Designing an antibody Fv against an Enterococcus PTS subunit

The target is PTS cellobiose transporter subunit IIB from an unclassified Enterococcus: MEKVVFIDRSTLAGSLIKIFARNIQMLSEDQISVTVLTPERLASYRFSQEKIVLVDPLLSLTDPMIHQTIPPRIKRLSFPAKHYSGMNTEGILELIQQA

The starting Fv, numbered sequentially along each chain: VH: EVKLEESGGGLVQPGGSMKLSCAASGFTFSEYEMDWVRQSPEKGLEWVAEIDDPNSDYAIHYAESVKGRFTVSRDDSKSSVYLQMNSLRAEDTGIYYCSGFDFLYWGQGTLVTVSA VL: QVVLTQSPGIMSASPGEKVTITCSASSSVSLVYWFQQKPGTSPKLWIYSTSYLRSGVPARFRGSGSGTSYSLTISRMEAEDAATYYCQQLIKTPFTFGGGTKLEIK

A model of the two together, with the target as the first chain:
Amino acid sequence: MEKVVFIDRSTLAGSLIKIFARNIQMLSEDQISVTVLTPERLASYRFSQEKIVLVDPLLSLTDPMIHQTIPPRIKRLSFPAKHYSGMNTEGILELIQQA
Amino acid sequence: EVKLEESGGGLVQPGGSMKLSCAASGFTFSEYEMDWVRQSPEKGLEWVAEIDDPNSDYAIHYAESVKGRFTVSRDDSKSSVYLQMNSLRAEDTGIYYCSGFDFLYWGQGTLVTVSA
Amino acid sequence: QVVLTQSPGIMSASPGEKVTITCSASSSVSLVYWFQQKPGTSPKLWIYSTSYLRSGVPARFRGSGSGTSYSLTISRMEAEDAATYYCQQLIKTPFTFGGGTKLEIK
């Protein structure tokens, strides 16, 4: 089982980031586990075996709250805007699997 | 196997109060949002409330029809979610389900009847 | 709030017939979920994010759509498919369900 983190810009109900997370877990038949965090919770999160962090496309990877809190060993990317706006869950799954 | 089990339903008079419970097992409860959904013949399926996990600061959202009267809460140490219902009305009558993991998991429901 | 209108409200189909159930949204949503419910049971997630079948759902089921128009199709009706089907949007609060389509076997 692979572990992944998604960073969500908000706690609003109906977040696309959370829908992606649950759909990835369902589509992968639980081979991928996704933890969803806000930037505020990222600072206290203890990374272990996570291979990648995917960040909401409306957040900046250079934001100090994001840039300085993710260990350098962990790959970080923004959700590709095309996959995010088109709800392309398989595209996100492939991106996770190739990391 | 994931299991959600609602309890606490029954008969209550208009203006009364009732607290529903939902006990969960078979998944890491503290990582996921939980929802309450009700069903009646007149209104069909109606979303009532959602409470998020600690990583989303336990964010809470209500349907407008219950806002101010209902309170959702959770106790992660007991893998349980609750719905405190106050100032109950006849239109609150229905089967109340708890649901989790973006509506993947559902309990069997508990019947709430609001009648004089 | 987003209103989901399902059509038809009730329909019958013979074994082997193609069935199409529609869900129309009052404003654009990115996706819908579909649920199957049989009498005396809770709803079961059947199709998630418009087109993905829940594990264990027969391959004769298909979901499609975008924007305001979504559908659930059964390529060949089976007796066990008789149930009420609901669509749901979960993009804009309050989350809303369609009124349901009761599918009966002839």
């Amino acid at each position: 089982m692979e572990k992944v983190v998604f960073i969500d810009r908000s706690t609003l109900a109906g977040s696309l980031i959370k829908i992606f997370a649950r759909n990835i877990q369902m589509l992968s038949e639980d081979q991928i586990s996704v933890t969803v965090l806000t930037p505020e919770r990222l600072a206290s999160y203890r990374f272990s075996q996570e291979k990648i962090v995917l960040v909401d496309p409306l957040l900046s990877l250079t934001d100090p709250m994001i840039h300085q809190t993710i260990p350098p060993r962990i790959k970080r990317l923004s959700f590709p805007a095309k996959h995010y706006s088109g709800m392309n869950t398989e595209g996100i799954l492939e991106l996770i699997q190739q990391a | 196997e994931v299991k959600l089990e609602e309890s606490g339903g029954g008969l209550v008079q208009p203006g009364g109060s009732m607290k529903l419970s939902c006990a969960a097992s078979g998944f890491t409860f503290s990582e996921y949002e939980m929802d309450w959904v009700r069903q009646s013949p007149e209104k069909g399926l109606e979303w009532v409330a959602e409470i998020d996990d600690p990583n989303s600061d336990y964010a809470i959202h209500y349907a407008e029809s219950v806002k101010g009267r209902f309170t959702v809460s959770r106790d992660d140490s007991k893998s349980s979610v609750y719905l405190q219902m106050n100032s109950l009305r006849a239109e609150d009558t229905g089967i109340y389900y708890c649901s989790g993991f973006d509506f993947l998991y559902w309990g069997q429901g508990t019947l709430v009847t609001v009648s004089a | 709030q987003v209103v989901l209108t399902q059509s038809p409200g009730i329909m019958s189909a013979s074994p082997g017939e193609k069935v199409t159930i529609t869900c129309s949204a009052s404003s654009s949503v990115s996706l819908v979920y579909w649920f199957q419910q049989k009498p005396g049971t809770s709803p079961k997630l059947w199709i998630y994010s418009t087109s993905y079948l829940r594990s264990g759902v027969p391959a004769r089921f298909r979901g499609s759509g975008s924007g305001t128009s979504y559908s659930l199709t059964i390529s060949r009706m089976e007796a066990e498919d008789a149930a009420t089907y609901y669509c749901q949007q979960l993009i804009k609060t309050p989350f809303t369900f369609g009124g349901g389509t009761k599918l009966e076997i002839k």

Every structure and binding effect described here is computed rather than measured.

VL Y52N replaces a CDR-L2 tyrosine resting against target L27, T89 and E90. Is binding tightened or loosened?

Prediction: Greatly loosened, by the look of it. No reliable pose emerges. Asparagine may be too small and polar to cover target L27. The starting design remains the baseline, the best so far.

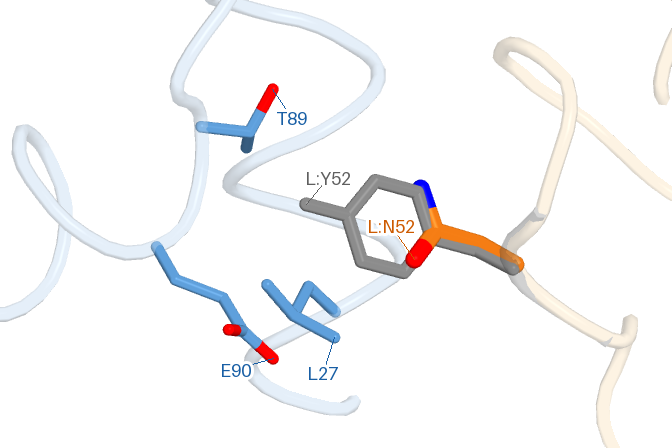
VL Y52N overlaid on the earlier pose, with the old side chain gray, the new one orange and target L27, T89 and E90 blue. Here and below, any dashes link polar atoms that lie close in one sampled model; the discussion ignores those that don't recur across predictions.

VH L104V shortens a CDR-H3 leucine touching target M26. Is it expected to be affinity-enhancing or affinity-reducing?

Prediction: Expected to be neither. Valine still reaches target M26, so either hydrophobic side chain seems adequate. The baseline keeps leucine.

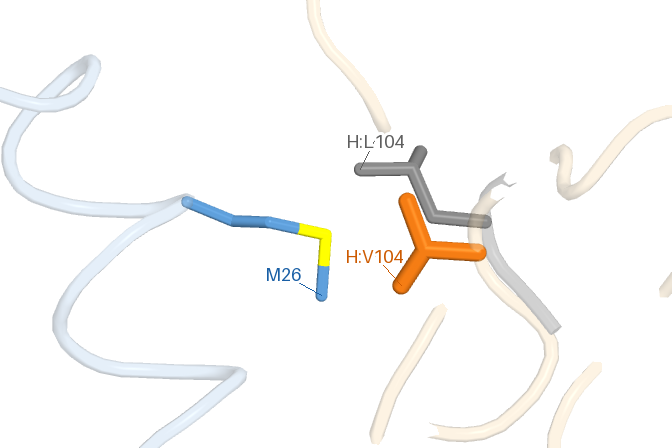
VH L104V beside target M26.

VH D57N neutralizes an aspartate salt-bridged to target R41, while VL I91V trims an isoleucine grazing target A13, G14, L16 and I19. Do they confer improved recognition?

Prediction: No, recognition worsens sharply, and both are dropped. The pose is uncertain. Losing the charge pair is a plausible cause, but neither substitution is tested alone.

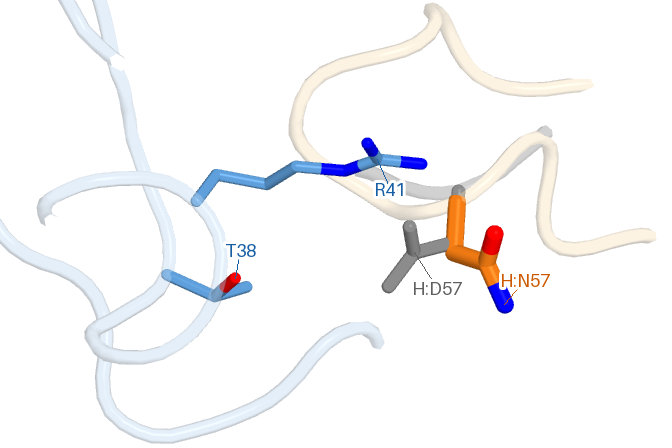
VH D57N overlaid on the earlier pose, near target T38 and R41.

VL Y52W enlarges the ring lying against target L27, T89 and E90. Does binding tighten or loosen?

Prediction: It appears to loosen greatly, so tyrosine stays. The complex has no dependable pose; tryptophan may simply be too bulky here.

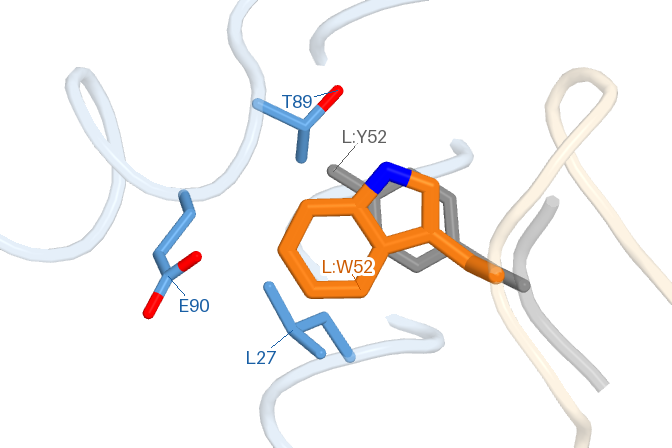
VL Y52W with target L27, T89 and E90.

VL Y48I replaces a framework tyrosine that contacts target N23 and M26 and hydrogen-bonds to the backbone of target L27. Should this enhance or reduce affinity?

Prediction: A large reduction is expected, and tyrosine is retained. No trustworthy pose is found. Isoleucine lacks both ring and hydroxyl, and either loss could matter.

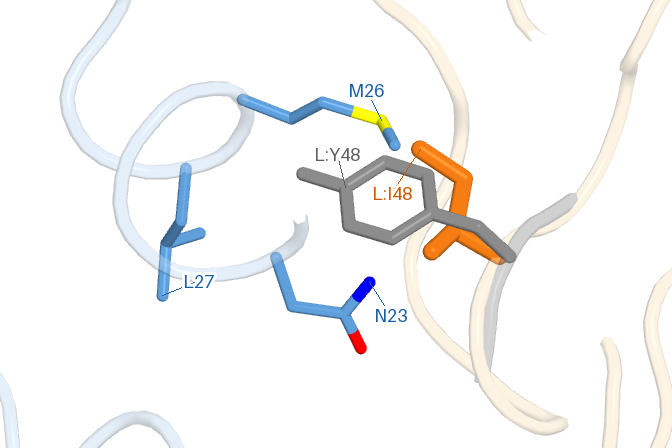
VL Y48I overlaid on the earlier pose, near target N23, M26 and L27.

VL I91S puts serine where CDR-L3 brushes target A13, G14, L16 and I19. Does recognition improve?

Prediction: No, it worsens greatly, and the baseline stands. The Fv cannot be placed reliably. Such light contacts hardly explain this; isoleucine may help shape the loop.

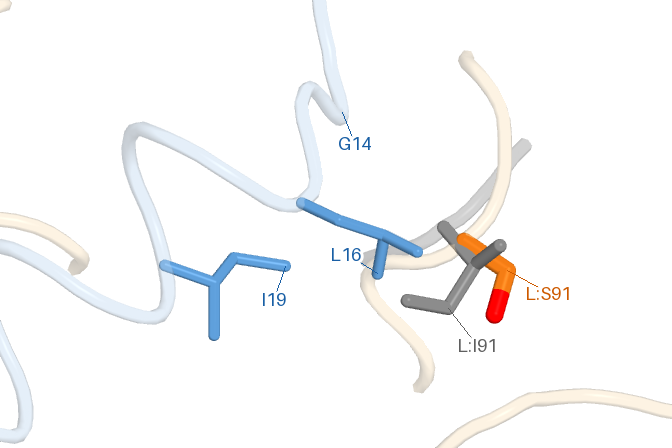
VL I91S overlaid on the earlier pose, near target G14, L16 and I19.

VH D102L replaces a CDR-H3 aspartate that lies against target R22 without forming a salt bridge. Is binding tightened or loosened?

Prediction: Greatly tightened, it seems. Leucine keeps the contact with target R22 and adds I19. It probably suits the isoleucine and the arginine's hydrocarbon stem better than a carboxylate, which is costly to bury. This design becomes the baseline.

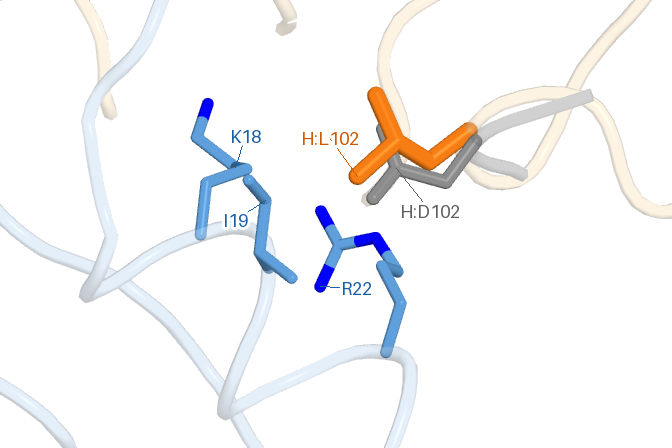
VH D102L among target K18, I19 and R22.

VH L102G removes the side chain now meeting target I19 and R22. Is it expected to be affinity-enhancing or affinity-reducing?

Prediction: Expected to be reducing. Glycine only skims target R22 and M26, suggesting that leucine's packing contributes in its own right. Leucine stays.

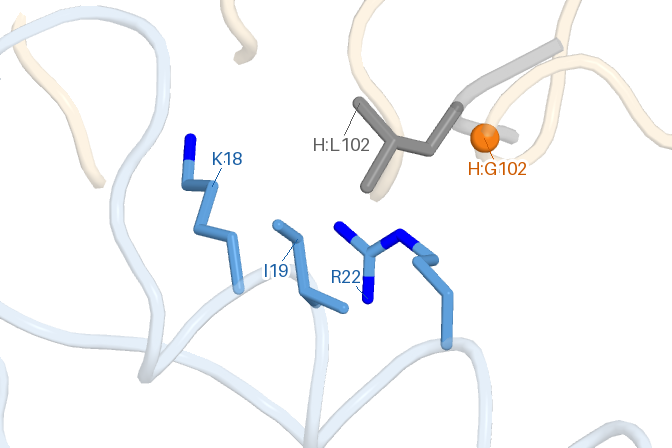
VH L102G among target K18, I19 and R22.

VL I91S returns, again replacing light contacts with target A13, G14, L16 and I19, alongside VL F95L, which removes a ring resting on target A13 and G14. Does the pair improve recognition?

Prediction: No, recognition worsens, and neither is kept. Both new residues merely graze target G14, so CDR-L3 probably covers this target loop less well.

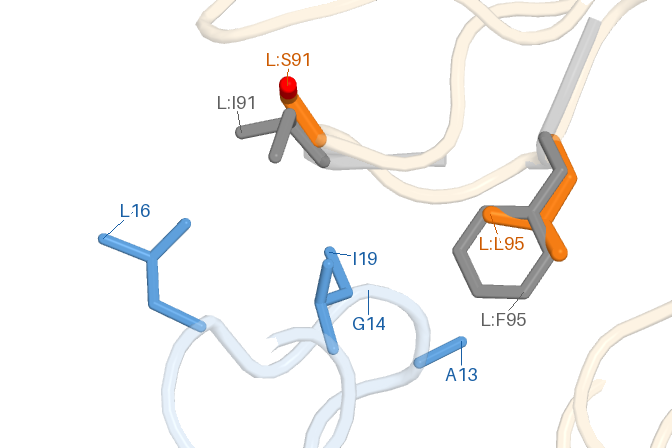
VL I91S and VL F95L with target A13, G14, L16 and I19.

VL S30L enlarges a CDR-L1 serine that scarcely reaches target L16, and VL Y52L replaces the tyrosine against target L27, T89 and E90. Is binding tightened or loosened?

Prediction: Tightened, by the look of it, and both enter the baseline. VL L30 packs against target L16 and M87, and VL L52 keeps contact with target L27, though VL S49 loses its hydrogen bond to target N23. At VL 52, leucine may offer nonpolar cover that asparagine lacks, without tryptophan's bulk. The gain cannot be assigned to either substitution alone.

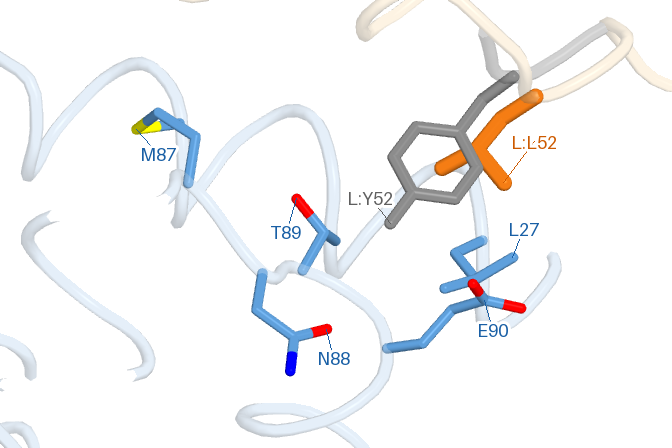
VL Y52L near target L27, M87, T89 and E90.

VH S56N alters a serine that touches target T11 and hydrogen-bonds to target K18, while VL Y33F removes the hydroxyl from a tyrosine hydrogen-bonded to target N23. Should affinity rise or fall?

Prediction: It is expected to fall steeply, so both are discarded. VH N56 bonds to the target V36 backbone instead, and VL F33 hardly meets target N23. VH D53 loses its salt bridge to target K18, and VL L52 leaves target L27. These losses apparently outweigh the contacts regained by VH F101 with target M26 and by VL S49 with target N23.

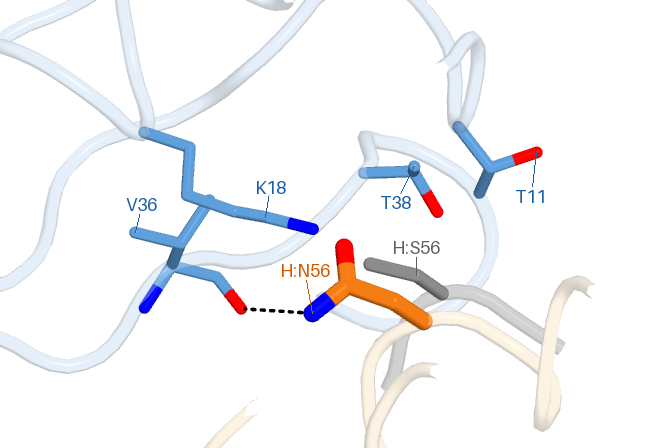
VH S56N with target T11, K18, V36 and T38.

VH A59L enlarges an alanine just brushing target T11, and VH F101W enlarges a ring set against target R22 and Q25. Do they confer improved recognition?

Prediction: No, recognition worsens greatly, and the baseline holds. VH L59 gains nothing, while VH W101 keeps both contacts and adds a backbone hydrogen bond to target R22. However, VH H61 and VL F95 both lose hold of target A13. Added bulk at either site may shift the Fv off that loop.

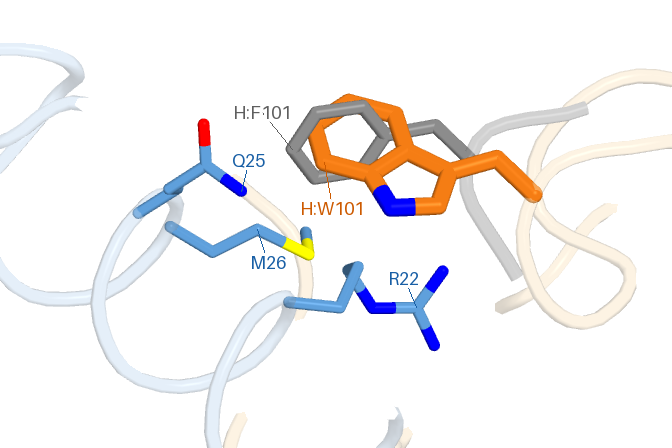
VH F101W beside target R22, Q25 and M26.

VH F101H changes the ring against target R22 and Q25, while VL L30A shortens the leucine against target L16 and M87. Is binding tightened or loosened?

Prediction: Seemingly neither, so neither is adopted. VH H101 adds target M26, and the VH E31 backbone hydrogen-bonds to target R22. Meanwhile, VL A30 only grazes its partners and VL L90 loses target I19. Gains and losses may cancel, or both positions may matter little.

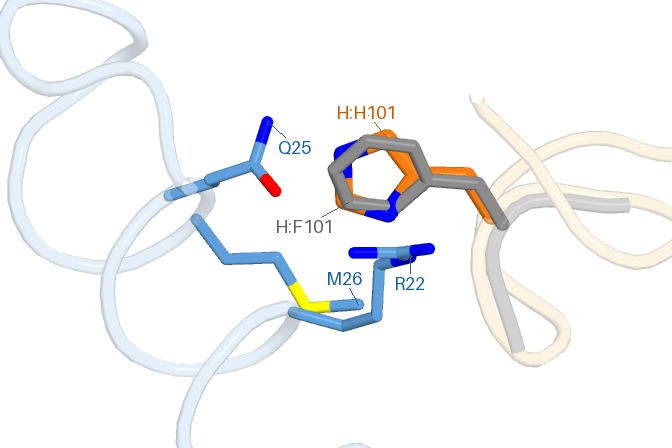
VH F101H beside target R22, Q25 and M26.

VH F101S removes that ring from target R22 and Q25 altogether. Is it expected to be affinity-enhancing or affinity-reducing?

Prediction: Expected to be neither. Serine scarcely reaches target R22, but VH L102 picks up target K18 and VL S49 bonds to target N23. The ring seems dispensable, although the baseline retains it.

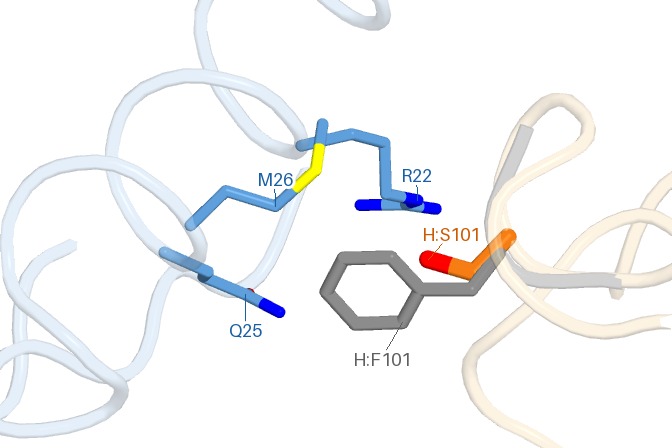
VH F101S beside target R22, Q25 and M26.

VH D52Y replaces a CDR-H2 aspartate salt-bridged to target K18. Does it confer improved recognition?

Prediction: Yes, recognition improves, giving a new baseline. Tyrosine lies against target T11 and K18 and hydrogen-bonds to the target L12 backbone. Target K18 gains a salt bridge with VH E33 and packing from VH L102, while VH A59 settles against target T11 and VH H61 loses target L12. The aspartate is probably expendable because other acidic residues pair with the lysine.

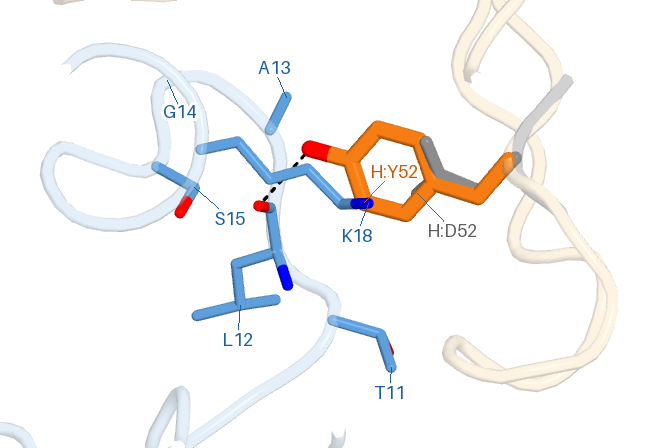
VH D52Y with target T11 through S15 and K18.

VH Y52L replaces the tyrosine that contacts target T11 and K18 and bonds to the target L12 backbone. Is binding tightened or loosened?

Prediction: Loosened, by the look of it, so tyrosine stays. Leucine still touches target T11 and K18 but cannot make the hydrogen bond, and the neighboring contacts revert. Tyrosine's reach and hydroxyl likely provide what hydrophobicity alone cannot.

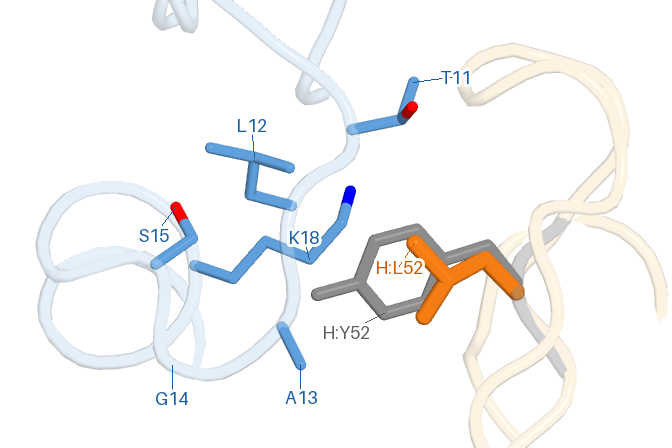
VH Y52L with target T11 through S15 and K18.

The best design overall carries VH D52Y, VH D102L, VL S30L and VL Y52L. It has a confidently modelled interface and is predicted to bind far better than the start.

Its sequence: VH: EVKLEESGGGLVQPGGSMKLSCAASGFTFSEYEMDWVRQSPEKGLEWVAEIYDPNSDYAIHYAESVKGRFTVSRDDSKSSVYLQMNSLRAEDTGIYYCSGFLFLYWGQGTLVTVSA VL: QVVLTQSPGIMSASPGEKVTITCSASSSVLLVYWFQQKPGTSPKLWIYSTSLLRSGVPARFRGSGSGTSYSLTISRMEAEDAATYYCQQLIKTPFTFGGGTKLEIK

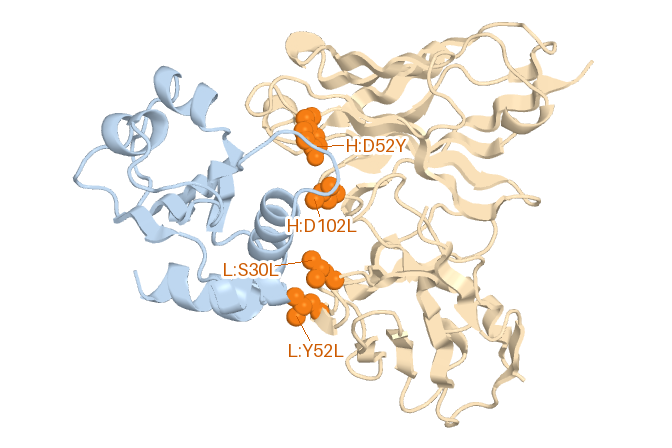
The final complex, with the target pale blue, the Fv pale orange and the substituted side chains as orange spheres.

Against this target, the predictions favor hydrophobic packing on the helix running from K18 to L27, most clearly by leucine at VH 102. They also favor tyrosine at VH 52, which reaches the backbone of the neighboring target loop. Leucines at VL 30 and VL 52 are favored as a pair, facing target L16, M87 and L27, with their separate shares unresolved.

The predictions favor keeping the framework tyrosine VL Y48 and the hydrophobic VL I91. Paired substitutions give less direct support for an acid at VH 57 opposite target R41, hydroxyls at VH 56 and VL 33 for target K18 and N23, and a ring at VL 95. VH 104 tolerates valine, and VH 101 tolerates serine.

The choices predicted to weaken binding are aspartate or glycine at VH 102, aspartate or leucine at VH 52, asparagine or tryptophan at VL 52, isoleucine at VL 48, serine at VL 91, and added bulk at VH 59 and VH 101 together.